The target is ATP synthase subunit delta from a Bacteroidales bacterium.

Target sequence: MNSGAITKRYATALLRLTQENGSGDRVCAQVLRMLRDPSSLPSPMEPDLHAFLMLLVRNDRTPYLQRILRTFVDLHCEATGLSHVILTSAVPSEALEKQVRETIESSTGTKVLLESDVDPSLIGGYRVEVGGMMLDASVRRQFELLERNFIEKNNRIV

Starting nanobody, numbered sequentially along the chain: QVQLVESGGGLVQAGGSLRLSCTASGRTFSNLFMAWFRQAPGKERDRVSAILTTGSGGWYHDSVKGRFTISRDNAKNTVYLQMNSLKPEDTAVYYCAAGGLLGLGNSNSFDYWGQGTQVTVSS

Computed backbone of the complex, before any changes:
Amino acid sequence: MNSGAITKRYATALLRLTQENGSGDRVCAQVLRMLRDPSSLPSPMEPDLHAFLMLLVRNDRTPYLQRILRTFVDLHCEATGLSHVILTSAVPSEALEKQVRETIESSTGTKVLLESDVDPSLIGGYRVEVGGMMLDASVRRQFELLERNFIEKNNRIV
Amino acid sequence: QVQLVESGGGLVQAGGSLRLSCTASGRTFSNLFMAWFRQAPGKERDRVSAILTTGSGGWYHDSVKGRFTISRDNAKNTVYLQMNSLKPEDTAVYYCAAGGLLGLGNSNSFDYWGQGTQVTVSS
């Protein structure tokens, strides 16, 4: 079985488990924390997540874990009507996070689950990923304008 | 950069008990899981039991459920395997292994291995 099929199979299993037990939002929150800070595990860990991680250890699937968890977040967002957005920026900015959220919410009509990350190598810019899907041209233009404003503000603050 | 040191193996009569220990030293990843494996002569290495650094309970291979107990002392970075009601088929070299859950999405589940400790169960 190739890695993509393994990833989809396990992510779907976790989605179904969390739907059965009503734990989806809590497990998703713990998963996002694990993905952001891979050096620690949630404590206390949700029982469904603990059982799932032990299943991966038992079945020798832990090398796929990061891809499985990313796919689970996307599936959970699809099932609950959230747009999953990953914002990577050169510097942390609550204002940028708010603007990105508002742009996506107005464009898609959905609520947003936002992950923020910082990558100084972007040299004052930012990148937005939405569930691995391409944004339409009008949304891309809005982000281009936001990026220019973000770069200008950060340069002036120096 | 994690080193695993095993102890507690030996020769025991059927029905007896042994307690294996595995201590992690050096830099320790807080996002680790630890496991016991065993390898009998001429056989592949089999998974015996596993435990996470957080959460509750451990996992056990069906062949050892009810007889073996895995536990963890996080203050000592040590994992134990209490082996009760030992049988001749439990004879093997027992290995401690550790792996990280995230950031280690490579081809191997376990990045760190002990040198193994011999357990021999005589009838």

Every structure and outcome here is a computed prediction, untested by experiment.

## Candidate 1: Leu101

The binder's Leu101, in CDR3, packs against the target's Leu41 and Leu65. What does L101I do?

Result: The modelled interface deteriorates, and the starting design remains the current lead. No reliable binding pose emerges. Isoleucine is just as hydrophobic but branches closer to the backbone, which may fit poorly in these particular surroundings.

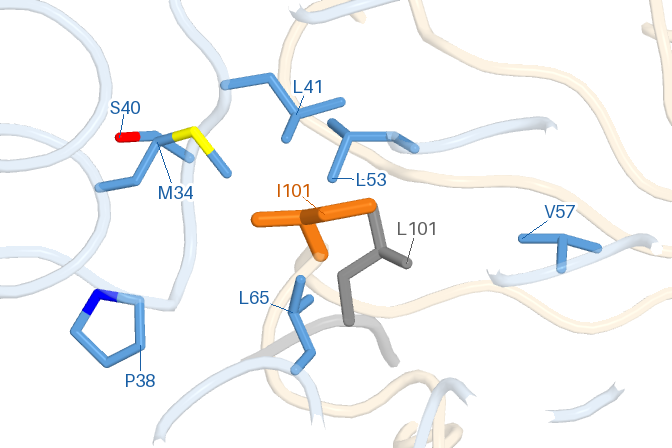
L101I near the target's Leu41 and Leu65, with the old side chain gray, the new one orange and target residues blue. These views use one predicted model apiece and draw its polar contacts as dashes; the text counts only contacts that most of the models share.

## Candidate 2: Gly105

Gly105, in the binder's CDR3, only grazes the target's Pro63. How does a polar side chain fare here, with G105N?

Result: The swap is dropped because the modelled interface deteriorates. The binder's placement becomes uncertain. Glycine allows backbone shapes that most residues disfavor, and the loop may rely on that freedom.

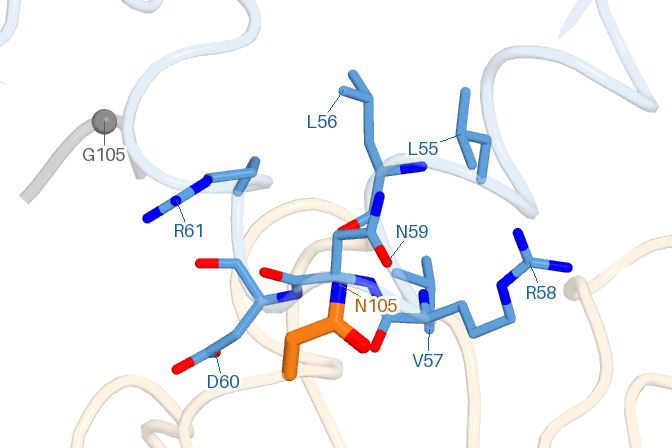
G105N overlaid on the earlier pose, with the target's Val57, Arg58 and Asp60.

## Candidate 3: Gly105 again

What if the same glycine, lightly touching the target's Pro63, becomes hydrophobic through G105L?

Result: Here too the modelled interface deteriorates, so the current lead stands. There is no dependable pose to inspect. Since polar and hydrophobic replacements both lose ground, the likely issue is limited room or lost flexibility.

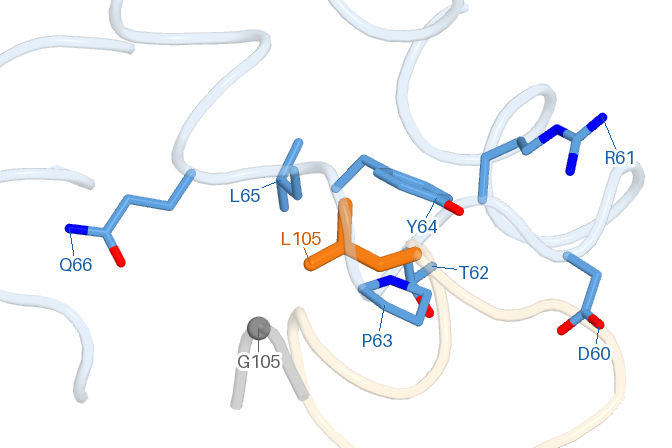
G105L overlaid on the earlier pose, with the target's Thr62, Pro63 and Tyr64.

## Candidate 4: Phe29

The binder's Phe29, in CDR1, has no consistent contact with the target. What follows from F29S?

Result: The modelled interface improves, and this candidate becomes the current lead. Ser29 itself merely brushes the target's Pro38, Ser39 and Leu41. Nearby, however, the binder's Ser30 now packs against the target's Ser39, and its Leu32 against the target's Leu41 and Leu53, while its Leu102 loses touch with the target's Met34. Removing the bulky ring probably lets CDR1 settle differently and bring Leu32 onto a hydrophobic patch.

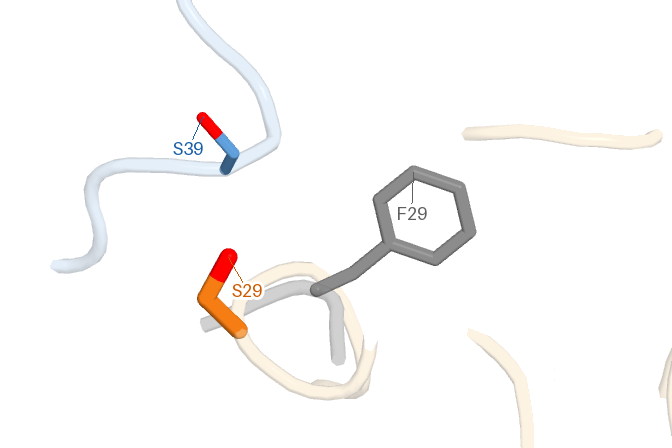
F29S near the target's Ser39, with the earlier binder overlaid on this candidate's pose.

## Candidate 5: CDR1 and CDR3

In CDR1, the binder's Ser30 rests on the target's Ser39, and Leu32 on its Leu41 and Leu53. In CDR3, Leu102 meets the target's Pro38 and Asn108 skims its Pro63. What happens with S30H, L32P, L102I and N108V together?

Result: The modelled interface deteriorates sharply, and the set is discarded. No trustworthy pose is found. Proline could distort CDR1 while removing the leucine's packing, but the blame cannot be pinned on one swap.

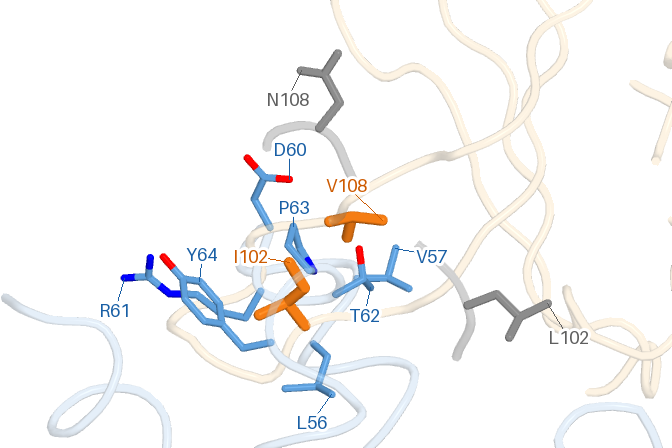
L102I and N108V overlaid on the earlier pose, with the target's Asp60, Thr62 and Pro63.

## Candidate 6: all three loops

The binder's Leu32 covers the target's Leu41 and Leu53, and Phe33 lies against its Leu53, Val57, Thr62 and Leu65. The binder's Gly55 (CDR2) and Ser107 (CDR3) graze the target's His50 and Pro63, respectively. How do L32Q, F33N, G55L and S107Y fare?

Result: A large deterioration of the modelled interface leaves the current lead in place. The complex has no well-defined arrangement. Polar amides at binder positions 32 and 33 would suit the largely hydrophobic surface poorly, though the other swaps may contribute.

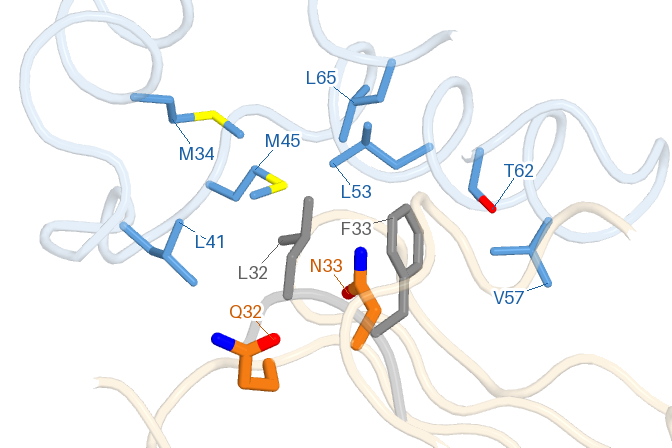
F33N and L32Q overlaid on the earlier pose, with the target's Leu41, Leu53, Val57 and Leu65.

## Candidate 7: Phe33

The ring of the binder's Phe33 contacts the target's Leu53, Val57, Thr62 and Leu65. What is the effect of F33M alone?

Result: The modelled interface deteriorates severely, so phenylalanine stays. The binder cannot be placed with confidence. Methionine is hydrophobic but slender and flexible, which suggests that this patch needs the breadth and rigidity of the phenyl ring.

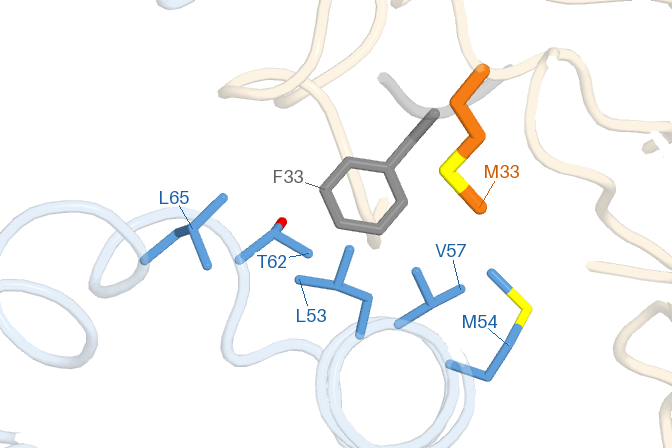
F33M among the target's Leu53, Val57, Thr62 and Leu65.

## Candidate 8: packing and polar positions

The binder's Phe33 sits on the target's Leu53, Val57, Thr62 and Leu65, and Thr54 (CDR2) on its Leu41 and Met45. Leu101 now packs against the target's Met34, Pro38, Leu65 and Gln66, while Ser109 (CDR3) hydrogen-bonds to its Asp60 and Thr62. What do F33L, T54Y, L101Y and S109Q do together?

Result: None is kept, as the modelled interface deteriorates greatly. No convincing pose remains. Losing the Phe33 ring might be enough, but the other swaps all add bulk at existing contacts and could also interfere.

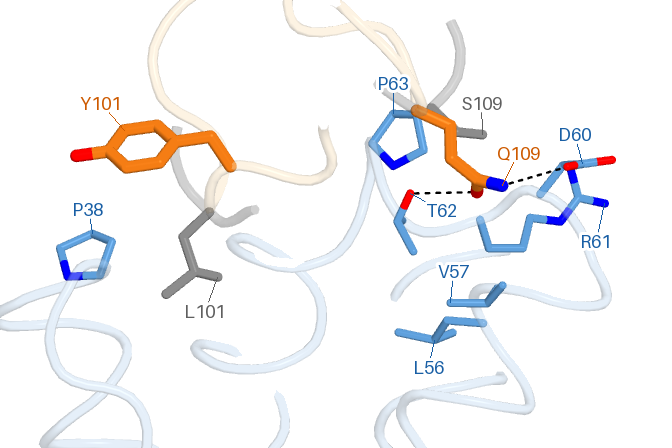
L101Y and S109Q with the target's Pro38, Asp60, Thr62 and Pro63.

## Candidate 9: Ser30

The binder's Ser30 packs against the target's Ser39. What changes with S30L?

Result: The modelled interface deteriorates, and the serine is retained. Despite its size, Leu30 makes only glancing contact with the target's Ser39. This polar spot on a target loop probably offers a leucine little to bury itself against.

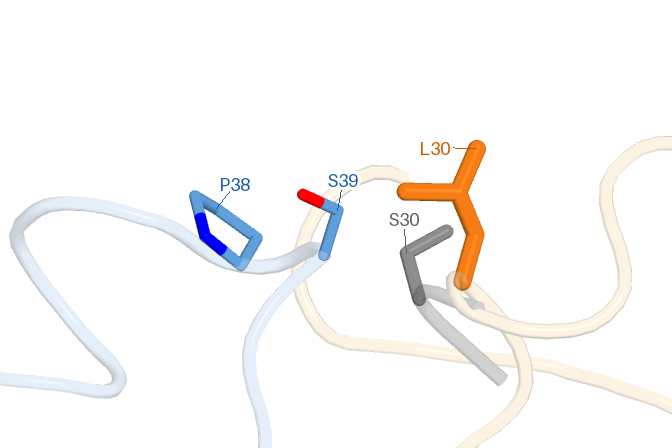
S30L beside the target's Pro38 and Ser39.

## Candidate 10: Ser109

The binder's Ser109 forms hydrogen bonds with the target's Asp60 and Thr62. How does S109T, which keeps the hydroxyl and adds a methyl group, compare?

Result: The modelled interface deteriorates dramatically, and the current lead is unchanged. The prediction yields no reliable pose. The added branch may crowd a tight space or alter the loop's preferred shape.

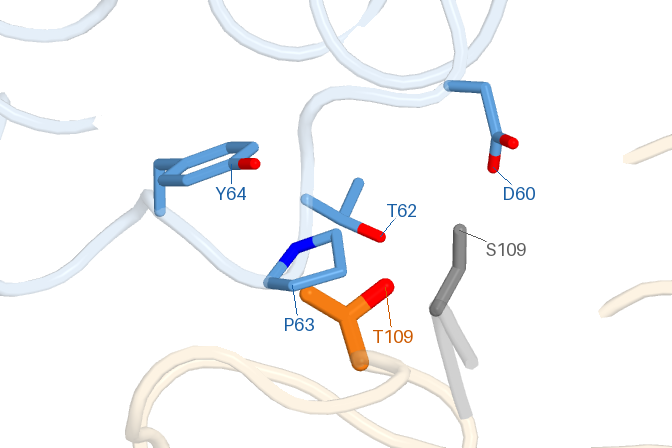
S109T overlaid on the earlier pose, with the target's Asp60, Thr62 and Pro63.

## Candidate 11: Gly57

Gly57, in the binder's CDR2, makes no lasting contact with the target. What comes of G57D?

Result: The modelled interface improves greatly, making this the current lead. Asp57 only brushes the target's His50 and Met54, too little to explain such a gain. It may steady CDR2 or interact favorably with the histidine, but both ideas are conjecture.

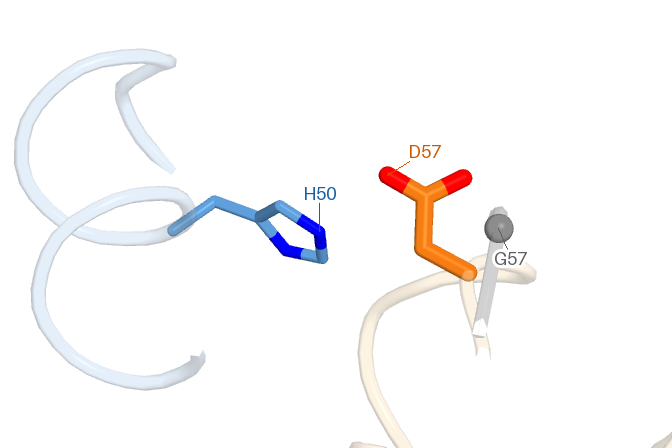
G57D near the target's His50.

## Candidate 12: charged and polar side chains

The binder's Ser30 rests on the target's Ser39, and Phe33 on its Val57, Thr62 and Leu65. Gly58 (CDR2) skims the target's Met54, while Ser109 hydrogen-bonds to its Thr62 and packs on its Pro63. What is the outcome of S30D, F33H, G58R and S109Q?

Result: The modelled interface deteriorates steeply, and the candidate is set aside. Its pose is unresolved. Histidine keeps a ring at binder position 33, though a smaller, more polar one. Positions 30, 33 and 109 have each proved sensitive alone, so several causes are plausible.

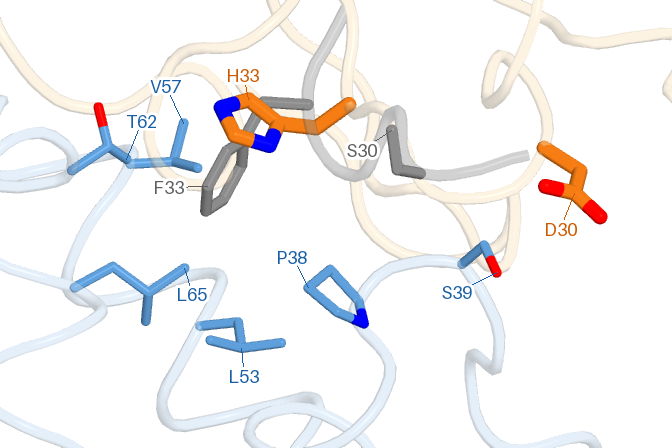
F33H and S30D overlaid on the earlier pose, with the target's Ser39, Val57, Thr62 and Leu65.

## Candidate 13: CDR2 and CDR3

The binder's Thr54 packs against the target's Leu41 and Met45. In CDR3, Asn108 grazes the target's Pro63, while Leu104 and Phe110 have no persistent target contact. What do T54V, L104D, N108D and F110W bring?

Result: The modelled interface improves, and all four swaps enter the current lead. Asp108 packs on the target's Tyr64 and forms a salt bridge with its Arg67. Val54 keeps the contact with the target's Met45, and its backbone hydrogen-bonds to His50. Asp104 lightly touches the target's Gln66, and Trp110 its Asp60, Thr62 and Pro63.

Elsewhere, the binder's Gly105 backbone gains a hydrogen bond to the target's Arg67, framework Arg47 gains one to the target's Arg58 backbone, and Asp57 packs on the target's Met54. The binder's Ser109 loses its hydrogen bond and packing, and Trp59 leaves the target's Val57. Charge pairing with Arg67 is a plausible benefit, but no swap can be credited alone.

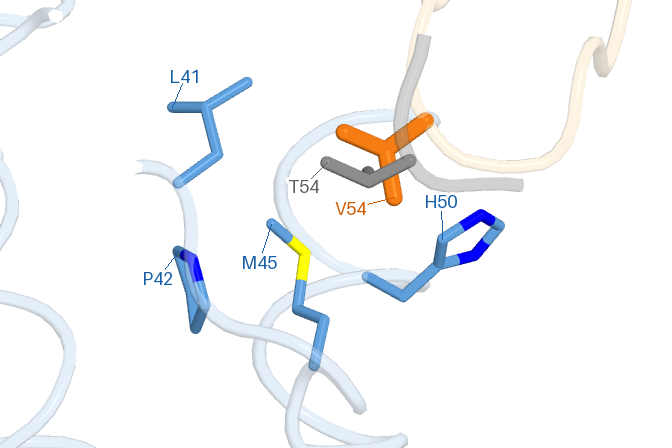
T54V with the target's Leu41, Met45 and His50.

## Candidate 14: side-chain size and shape

The binder's Leu32 contacts the target's Leu41 and Leu53, and Gly58 skims its Met54. Leu101 lies against the target's Met34, Pro38, Leu65 and Gln66, and Asp108 engages its Tyr64 and Arg67. How do L32Y, G58A, L101I and D108E compare?

Result: The modelled interface is essentially unchanged, so the current lead stays. Tyr32 packs on the target's Met34, Pro38, Leu41 and Leu65 and hydrogen-bonds to the Pro38 backbone, but gives up Leu53. Glu108 keeps the target's Tyr64 without the salt bridge, Val54 loses the target's Met45, and Ala58 still barely reaches its Met54. Gains and losses may cancel. Ile101 preserves the leucine's contacts, so the earlier cost of L101I seems to depend on context.

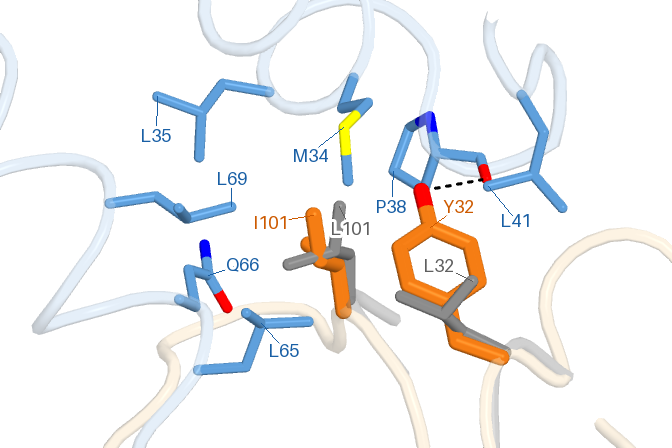
L101I and L32Y with the target's Met34, Pro38, Leu41 and Leu65.

## Candidate 15: Ser109 again

The binder's Ser109 now only brushes the target's Pro63. What does S109P do?

Result: The modelled interface deteriorates, and the swap is not adopted. Pro109 packs against the target's Pro63, but the backbones of the binder's Gly105 and Ser107 lose their hydrogen bonds to the target's Arg67, and Asp108 comes off the target's Tyr64. Proline probably reshapes CDR3, gaining a local contact at its neighbors' expense.

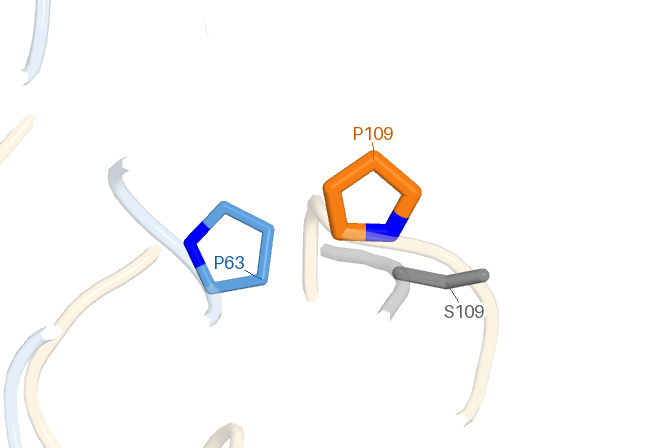
S109P beside the target's Pro63.

## Candidate 16: aromatic exchanges

In CDR2, the binder's Leu52 packs on the target's His50, Leu53 and Met54. Leu101 meets the target's Met34, Pro38, Leu65 and Gln66, the Gly105 backbone bonds to its Arg67, and Trp110 grazes its Asp60, Thr62 and Pro63. What happens with L52F, L101Y, G105L and W110D?

Result: The current lead holds, because the modelled interface deteriorates heavily. No credible pose is obtained. G105L was harmful alone earlier, and rings may crowd the leucine sites, but the effects cannot be separated.

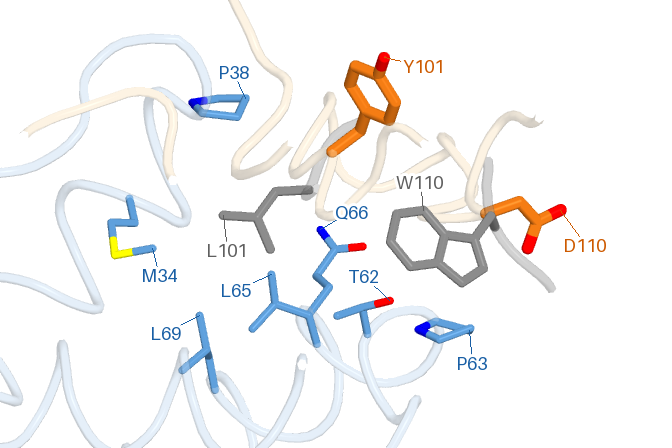
L101Y and W110D with the target's Met34, Pro38, Pro63 and Leu65.

## What the predictions favor

The best design is candidate 13, carrying F29S, T54V, G57D, L104D, N108D and F110W. Its modelled interface is confidently predicted and greatly improved over the start.

Final sequence: QVQLVESGGGLVQAGGSLRLSCTASGRTSSNLFMAWFRQAPGKERDRVSAILTVGSDGWYHDSVKGRFTISRDNAKNTVYLQMNSLKPEDTAVYYCAAGGLLGDGNSDSWDYWGQGTQVTVSS

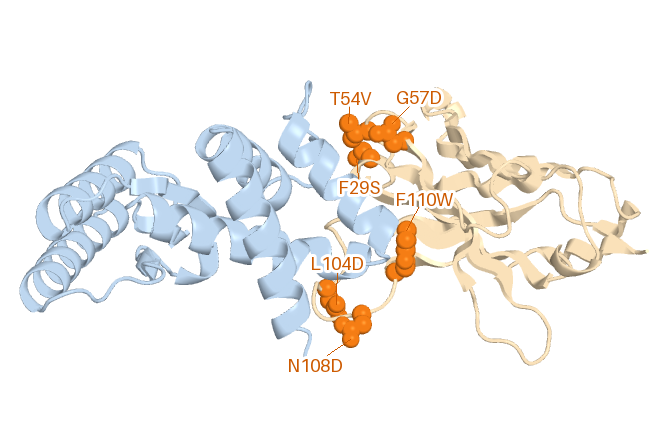
The final complex, with the target pale blue, the binder pale orange and side chains that differ from the start as orange spheres.

The predictions favor hydrophobic side chains over the target's helical surface. The binder's Phe33 covers the target's Leu53, Val57, Thr62 and Leu65, and no replacement tried is tolerated. Leu32 covers the target's Leu41 and Leu53, Leu52 its His50, Leu53 and Met54, and Leu101 its Met34, Pro38, Leu65 and Gln66. Val54 and Trp59 add packing on the target's Met45 and Arg58. Tyrosine at binder position 32 and isoleucine at 101 are accommodated in one combination, without net gain.

Around that core, the models favor complementary charges: the binder's Arg47 pairs with the target's Asp60, and Asp108 with the target's Arg67, which also bonds to the CDR3 backbone. Serine at binder position 29 and aspartate at 57 each help on their own, despite little direct contact at first.

The changes to avoid in the binder, by these predictions, are removing the Phe33 ring, placing leucine at 30, adding a side chain at Gly105, and branching or stiffening Ser109.